Mutating an antibody Fv against a Pseudomonas carrier domain-containing protein

Target sequence: MNSAQVQEEVSLLWRKVLPEGEFDQYSDFISAGGNSLKVISLFVQIMKKFNVKLEIKNFARLNTINNQADFISNEIRRRNA

Starting antibody: VH: QVQLQQSGADLVRPGASVKLSCTASGFNIYYYSIHWVKQRPEQGLEWIGRISAYKGSTKYAPKFQDKATLTADTSSNTAYLQLSSLTSEDTAVYYCGRQRPLESWGQGTTLTVSS VL: DIVMTQSQKLMSTSVGDRVSITCKASQIVINNVAWYQQKPGQSPKPLIYLAYKRHTGVPDRFTGSGSGTDFTLTINNVQSDDLADYFCLQFFNFPSTFGAGTKLELK

Predicted structure:
Amino acid sequence: MNSAQVQEEVSLLWRKVLPEGEFDQYSDFISAGGNSLKVISLFVQIMKKFNVKLEIKNFARLNTINNQADFISNEIRRRNA
Amino acid sequence: QVQLQQSGADLVRPGASVKLSCTASGFNIYYYSIHWVKQRPEQGLEWIGRISAYKGSTKYAPKFQDKATLTADTSSNTAYLQLSSLTSEDTAVYYCGRQRPLESWGQGTTLTVSS
Amino acid sequence: DIVMTQSQKLMSTSVGDRVSITCKASQIVINNVAWYQQKPGQSPKPLIYLAYKRHTGVPDRFTGSGSGTDFTLTINNVQSDDLADYFCLQFFNFPSTFGAGTKLELK
Repeated sequence: MNSAQVQEEVSLLWRKVLPEGEFDQYSDFISAGGNSLKVISLFVQIMKKFNVKLEIKNFARLNTINNQADFISNEIRRRNA
Repeated sequence: QVQLQQSGADLVRPGASVKLSCTASGFNIYYYSIHWVKQRPEQGLEWIGRISAYKGSTKYAPKFQDKATLTADTSSNTAYLQLSSLTSEDTAVYYCGRQRPLESWGQGTTLTVSS
Repeated sequence: DIVMTQSQKLMSTSVGDRVSITCKASQIVINNVAWYQQKPGQSPKPLIYLAYKRHTGVPDRFTGSGSGTDFTLTINNVQSDDLADYFCLQFFNFPSTFGAGTKLELK
């Protein structure tokens, strides 16, 4: 799965968690209508979808689709290396 | 690979409407927003609005709220900018772009509004 | 609306020089600024996003800096191919807004 495909899939997960939110790849999840419970829901879905580990304490660095997709893409490359 | 192909130049009369197209290749517009920008030599670049093809959600700059209508057709991978009640102020080059902050641009469509 | 001010409309330079093009936002935009290059008859080409990150294929002699309200695009070792208009864009708040542009020309 390439970086563009990861970003597309992460975007779909955001739309499931924030069905009324307006956002793009640089939007902050909290500013787009998220909260701590929705962060947990989002991270659980990401971990299941991509088979990667996420920690809530790292949310500040993983607050956007762009940052999440970059992290996920790097983890997938490292796993396949 | 990522490309946005815009419709050709158009010459229209004042008072008419026009619909400009922006067809994507190399990506599916369903997952992205398409932004539109107007460029005039003396007015510079002006952001018109964007459409998120997922639900057809739109957002417009206030000055374009009553001028522009954005739509998208995911089956043809195409976004549209409709401009109504055309005046000479609408003579410009119109660009489409993928995502904020417009990371890919179409080649532009020149619109001329003339009697 | 956030106003993006490029105070220099025209800059003259020589090949090999270092040029800095500035852009000032009317309010804090954190680092949500992008830079574009446009040549006559062409669409804008993305150079920099998030104030400092280069787009793929952009030479490393193009660097972006700044945060908050004051932003700079620096071109090191200017080449003749760098003759163009340069625009900043804030994408912090809707509507996104562009600077009026800075034209770079060779002496």

The site on the target combined a helical face (E8, E9, S11, L12, R15 and K16) with the loop from P19 to S27. Target residues carry no prefix here, while H: and L: mark the antibody's heavy and light chains, each numbered sequentially rather than by an antibody scheme. All structures and outcomes were computed predictions, not measurements.

In the starting complex, H:Y31, H:Y32 and H:Y54 lay against the helix. Along the loop, H:K55 reached the backbone of P19, H:R50 and H:S57 met E22, H:R100 paired with D24, and H:Q99 hydrogen-bonded to Q25. H:P101, L:L50 and L:F91 gathered around the ring of Y26. Each design was made from the baseline, meaning the best antibody so far, and was compared with it.

Design 1. When H:Y30->S was made, the antibody was predicted to bind about equally well. This CDR-H1 tyrosine had only grazed L12, and the serine only grazed R15. A large ring that did so little at the interface was apparently dispensable, but removing it brought no advantage, so the starting antibody remained the baseline.

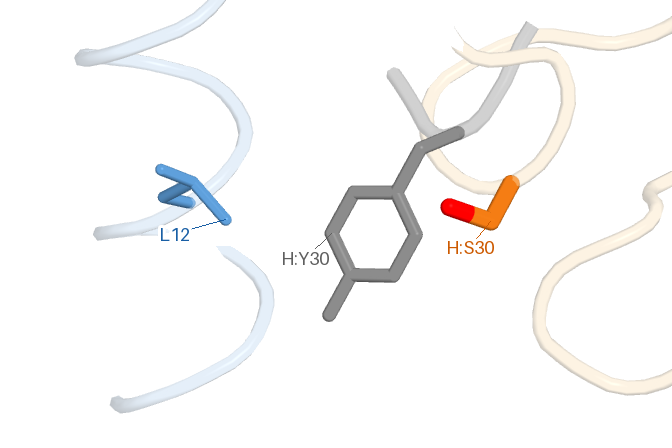
H:Y30->S near L12, with the old side chain in gray, the new one in orange and the target in blue. In every panel, a dashed line is a polar contact in that particular model; the text follows the consensus of the predictions, so the two can differ.

Design 2. In the H:K55->R variant, predicted recognition of the target was essentially unchanged. Arginine kept the hydrogen bond from CDR-H2 to the P19 backbone and added packing and a salt bridge with E20, while H:Y31 lost its contact with E8. A new salt bridge need not pay off, since both charges must give up some water to pair. The mutation was not kept.

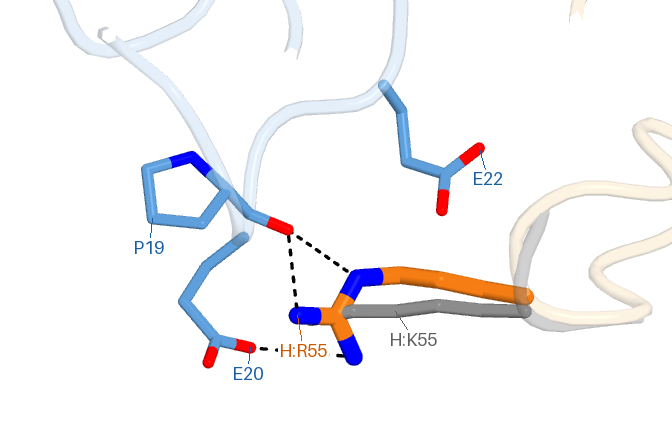
H:K55->R with P19, E20 and E22, the old antibody laid onto the new pose.

Design 3. The L:F91->L form was predicted to grip the target far less tightly. The CDR-L3 phenylalanine had rested against Y26, and with leucine the complex could not be modelled reliably. Leucine is also hydrophobic, so the loss suggested a need for the size or flat face of the ring. Phenylalanine stayed.

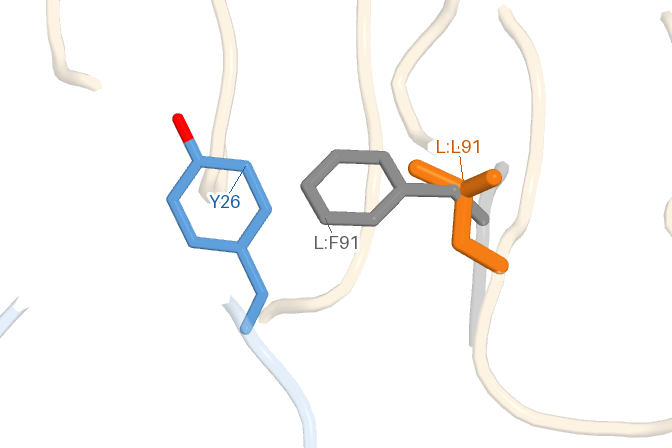
L:F91->L beside target Y26.

Design 4. The H:Y30->T + L:L50->I mutant looked like a wash in the predictions. Threonine gave up the faint touch that H:Y30 had made on L12, and isoleucine in CDR-L2 leaned on Y26 as leucine had. Exchanging one branched hydrocarbon for another seemed to preserve what that contact needed. Neither mutation was carried forward.

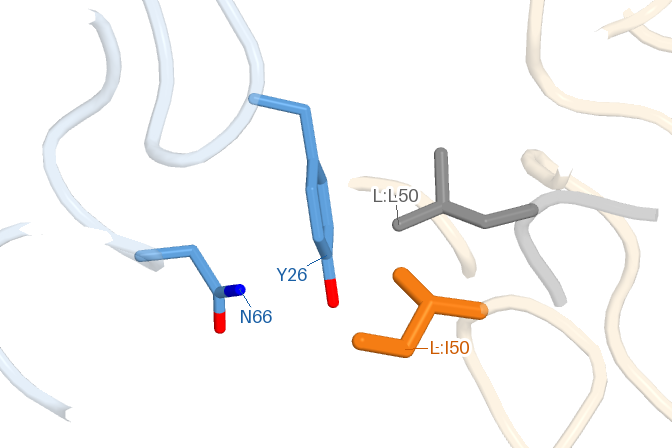
L:L50->I with target Y26 and N66.

Design 5. As modelled, H:Q99->G was a loss for binding. The CDR-H3 glutamine had both lain against Q25 and hydrogen-bonded to it, whereas the variant had no dependable placement on the target. Glycine removes the side chain and loosens the backbone, and either effect could have contributed. The baseline stood.

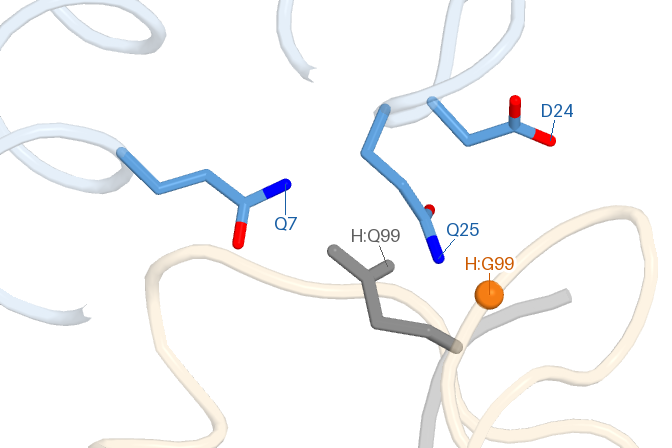
H:Q99->G with target Q7, D24 and Q25.

Design 6. Carrying H:Y31->F, the antibody formed a predicted interaction that roughly matched that of the baseline. Without its hydroxyl, the CDR-H1 ring still covered L12 but no longer pressed against E8. The hydrophobic contact with leucine was probably the more useful part of this residue in the starting pose. Tyrosine was retained.

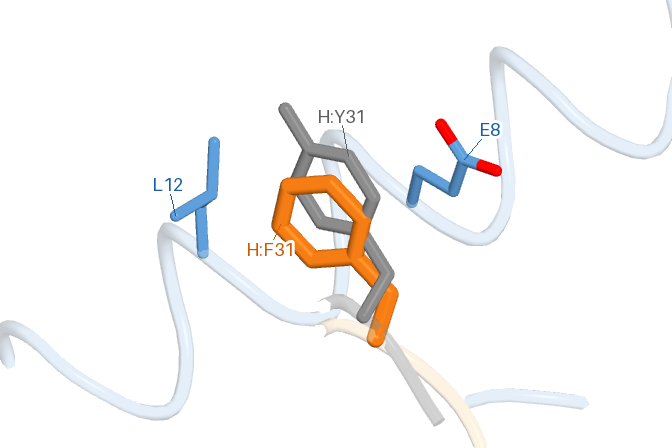
H:Y31->F beside target E8 and L12.

Design 7. With H:Q99->H in place, the antibody was expected to bind worse. No trustworthy pose emerged to show whether histidine could take over the contacts with Q25. Histidine can form hydrogen bonds, but its rigid ring places them differently from a flexible amide, so polarity alone appeared insufficient. The mutation was dropped.

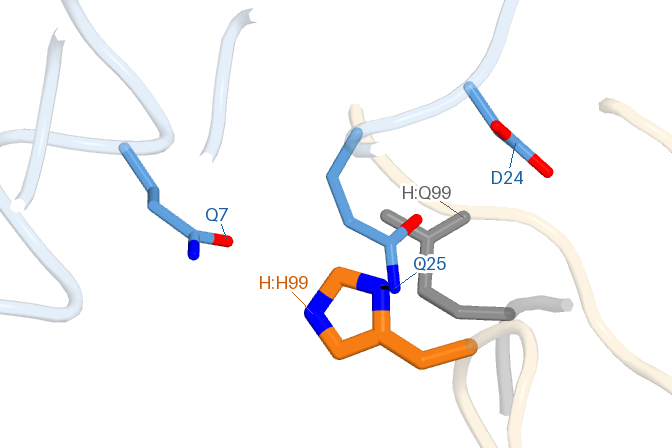
H:Q99->H with target Q7, D24 and Q25.

Design 8. In the H:Y31->N + H:R100->K variant, computed recognition was much poorer, and the binding geometry was uncertain. H:Y31 had covered E8 and L12, while H:R100 in CDR-H3 had made a salt bridge with D24 and a backbone hydrogen bond to Q25. Asparagine lacks the ring, and lysine keeps the charge without arginine's broad, forked tip. Either change could have been responsible, and both were discarded.

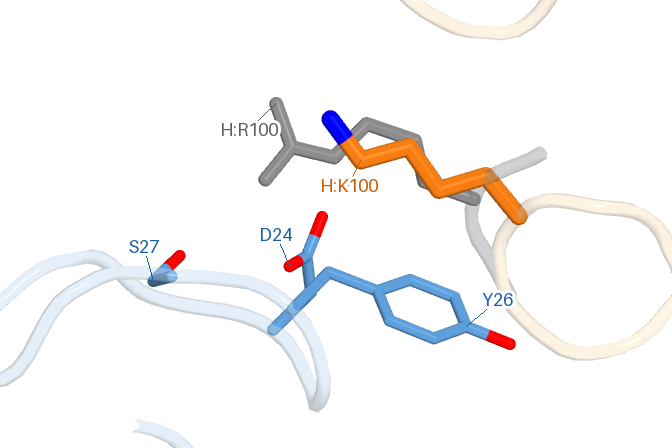
H:R100->K with target D24, Y26 and S27.

Design 9. The H:K55->N + H:P101->V form was predicted to grip the target far more tightly. Asparagine lost lysine's hydrogen bond to the P19 backbone, valine in CDR-H3 sat against Y26 as proline had, and the backbone of H:R100 let go of Q25. These contacts did not explain the gain. Replacing proline may have let the loop relax, but neither mutation was tested alone. Both entered the new baseline.

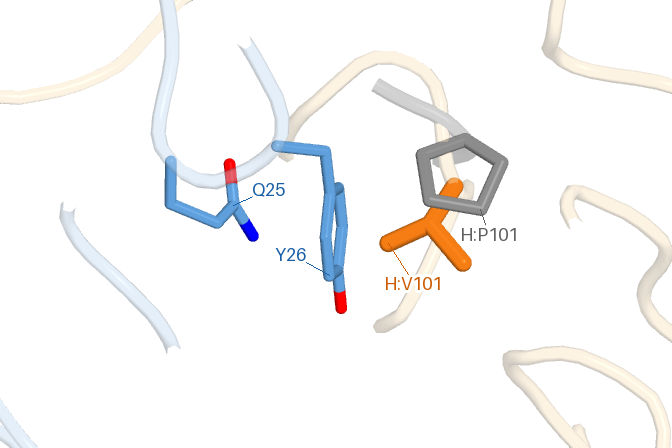
H:P101->V beside target Q25 and Y26.

Design 10. The H:Y30->N + H:Q99->R mutant looked like a large step backward for predicted binding, and it settled into no clear pose. H:Y30 had merely brushed L12 and had tolerated earlier replacements, so suspicion fell on exchanging the partner of Q25 for a longer, charged residue. The paired design could not prove that, and neither mutation was kept.

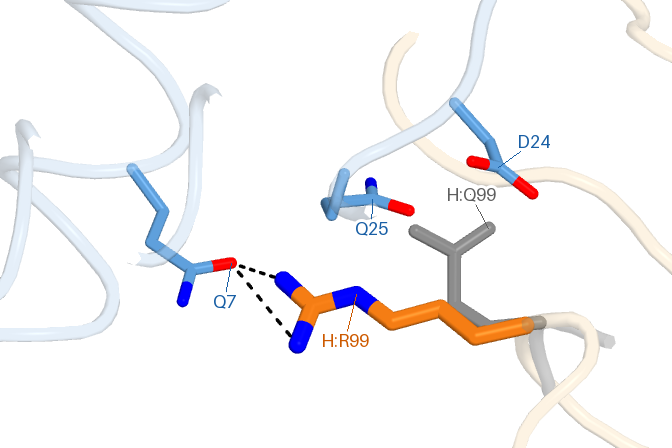
H:Q99->R with target Q7, D24 and Q25.

Design 11. By the computed result, H:Y54->L was a heavy loss for binding. Leucine in CDR-H2 still lay against R15, and H:R100 even gained contact with Y26, so the contacts alone gave no explanation. An aromatic ring can stack on arginine's flat, charged group in a cation-pi interaction, which leucine cannot offer. That difference may have mattered here, and tyrosine stayed.

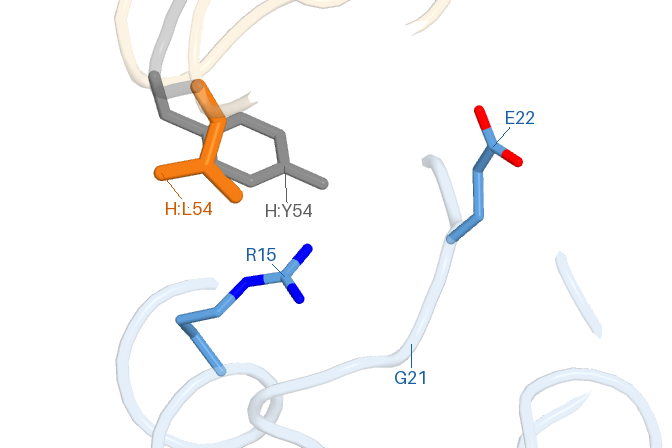
H:Y54->L with target R15, G21 and E22.

Design 12. Carrying H:Y32->R + H:Y54->L, the antibody formed a predicted interaction far weaker than that of the baseline. H:Y32 in CDR-H1 had packed against E8 and hydrogen-bonded to it, and H:Y54 had covered R15. Without those rings, the antibody could not be placed with confidence. Because H:Y54->L was already costly alone, this rejected design said little about the arginine.

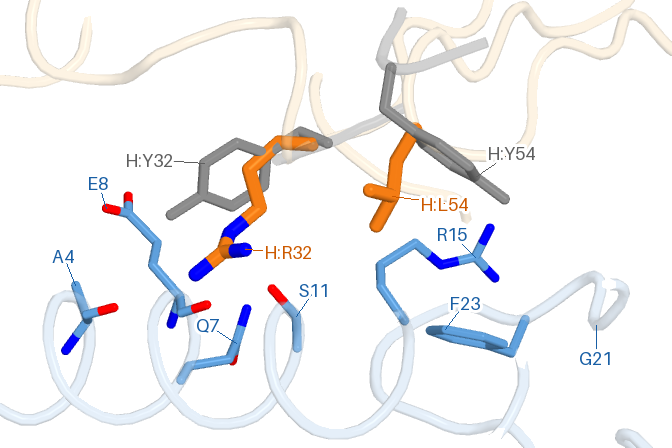
H:Y32->R + H:Y54->L laid onto the earlier design's pose, with target residues including E8, S11 and R15.

Design 13. When H:E103->D was made, the antibody was predicted to bind about as well as before. The shorter CDR-H3 acid lost its hydrogen bond to Q25, as did H:Q99. Meanwhile the H:Y31 backbone bonded to Q25, and H:R100 packed against Y26 and bonded to its backbone. These new contacts may have offset the losses. The baseline kept its glutamate.

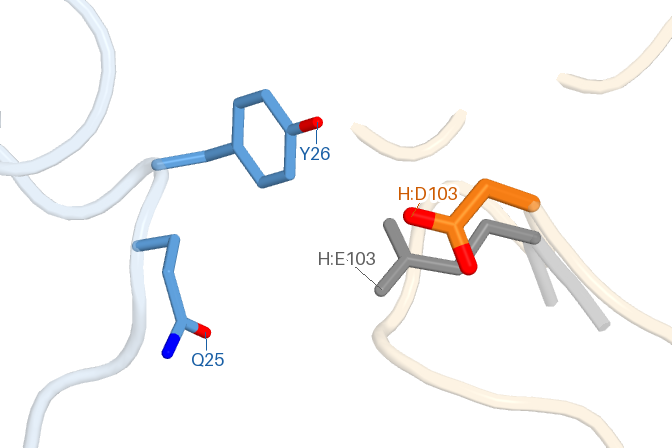
H:E103->D beside target Q25 and Y26.

Design 14. In the H:Y32->R + L:Y49->H variant, predicted recognition was much poorer, with no reliable structure to inspect. The framework residue L:Y49 had only skimmed Y26, whereas H:Y32 had held E8 through both packing and a hydrogen bond. Losing H:Y32 was thus the likelier cause, even though arginine might seem a natural partner for glutamate, but the two effects were not separated. Both tyrosines stayed.

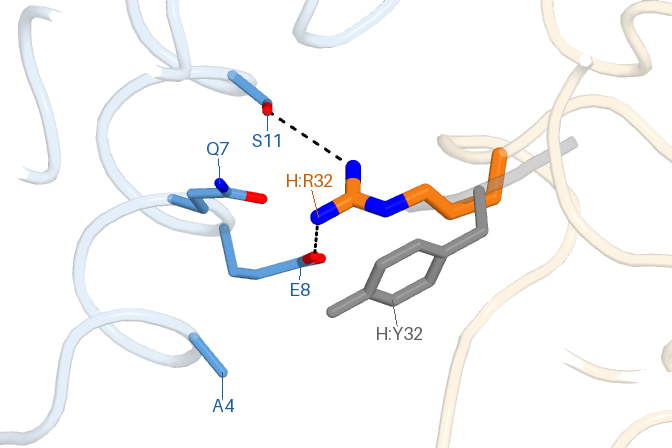
H:Y32->R with target A4, Q7, E8 and S11.

Design 15. The H:S52->I form was predicted to grip the target more tightly. The CDR-H2 serine had made no lasting contact, while isoleucine reached R15, whose long side chain offers a surface for nonpolar packing. The pose shifted: H:Y30 and H:Y54 settled against L12, and H:Y31 hydrogen-bonded to E9. In exchange, H:S57 lost its bond to E22, H:Q99 its packing with Q25, and H:V101 its packing with Y26. A closer fit to the helix seemed to outweigh the losses along the loop, and the mutation joined the baseline.

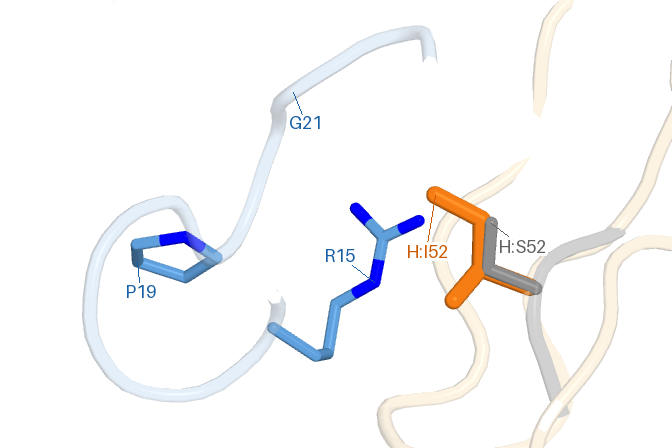
H:S52->I with R15, P19 and G21, the old antibody laid onto the new pose.

Design 16. On this baseline, H:Q99->G was again a loss for predicted binding. In the shifted pose, glutamine had rested against D24 while bonding to Q25. Glycine held neither, and neighbouring H:R100 also lost its packing with D24. The glutamine therefore appeared to support its neighbour as well as making its own contacts, and it was retained.

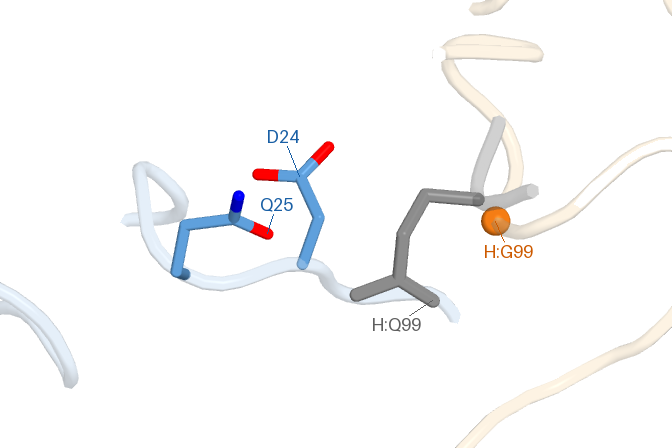
H:Q99->G beside target D24 and Q25.

Design 17. The H:R100->H mutant looked like a step backward in the predictions. Arginine had packed against D24, formed a salt bridge with it and hydrogen-bonded to S27. Histidine still touched D24 and hydrogen-bonded to it, but the salt bridge and the S27 bond disappeared, along with the bond from H:Y31 to E9. Being shorter and mostly neutral, histidine probably suited this acidic spot less well. Arginine stayed.

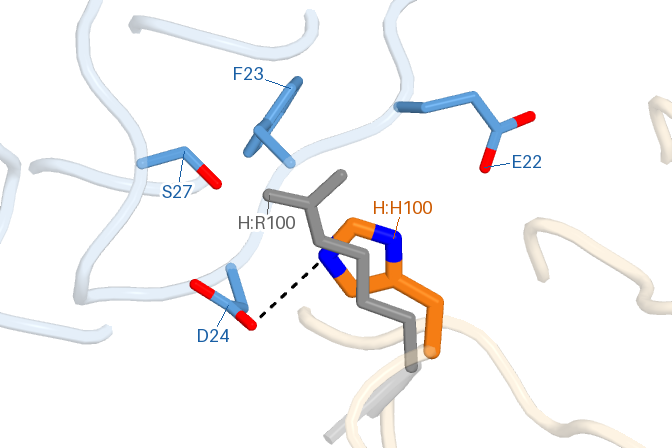
H:R100->H with target E22, F23, D24 and S27.

Design 18. Carrying H:Y32->P, the antibody formed a computed interaction far weaker than that of the baseline, and its position on the target was unresolved. Proline has neither the aromatic ring nor the hydroxyl of the tyrosine that had engaged E8, and it may also have distorted CDR-H1. The mutation was not kept.

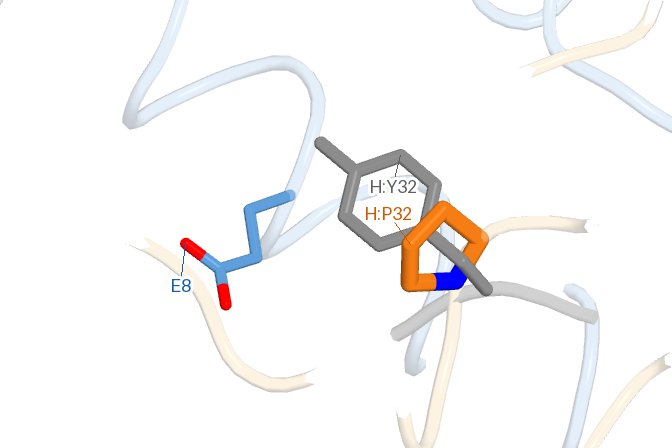
H:Y32->P beside target E8.

The best antibody overall was design 15, which carried H:S52->I + H:K55->N + H:P101->V. It was predicted to bind far better than the start, and its interface was modelled with confidence.

Final antibody: VH: QVQLQQSGADLVRPGASVKLSCTASGFNIYYYSIHWVKQRPEQGLEWIGRIIAYNGSTKYAPKFQDKATLTADTSSNTAYLQLSSLTSEDTAVYYCGRQRVLESWGQGTTLTVSS VL: DIVMTQSQKLMSTSVGDRVSITCKASQIVINNVAWYQQKPGQSPKPLIYLAYKRHTGVPDRFTGSGSGTDFTLTINNVQSDDLADYFCLQFFNFPSTFGAGTKLELK

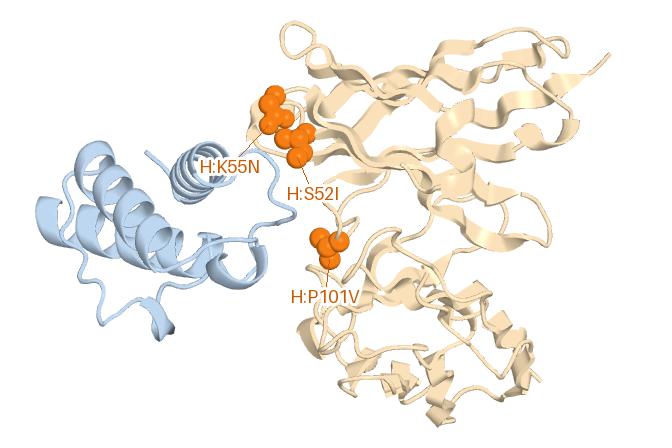
The whole final complex, with the target in pale blue, the antibody in pale orange and the side chains that differ from the start as orange spheres.

On the target's helix, the predictions favored aromatic and hydrophobic side chains. H:Y32 held E8, H:Y54 spread across L12, R15 and K16, and H:I52 added a nonpolar contact with R15. H:Y30 and H:Y31 also covered L12, although before the pose shifted the first had tolerated small polar residues and the second phenylalanine.

Along the target's loop, they favored positive charges and well-placed hydrogen bonds. Arginine at H:100 served D24 and S27, and glutamine at H:99 served D24 and Q25. H:R50 and H:K59 paired with E22 and H:S57 bonded to E20, though these positions were never varied. Y26 lay against L:Y49 and L:L50 in the final complex. H:N55, which by then bonded to the P19 backbone, and H:V101 were favored as a pair, with their separate contributions unknown.

The predictions argued against leucine in place of the rings at H:54 or L:91, glycine or histidine at H:99, histidine at H:100 and proline at H:32. Nor did they reward simply adding positive charge against this acidic site: arginine made little difference at H:55, and at H:32 or H:99 it appeared only in paired designs that fared much worse. What they favored was keeping the aromatic and polar anchors while adding nonpolar packing beside R15.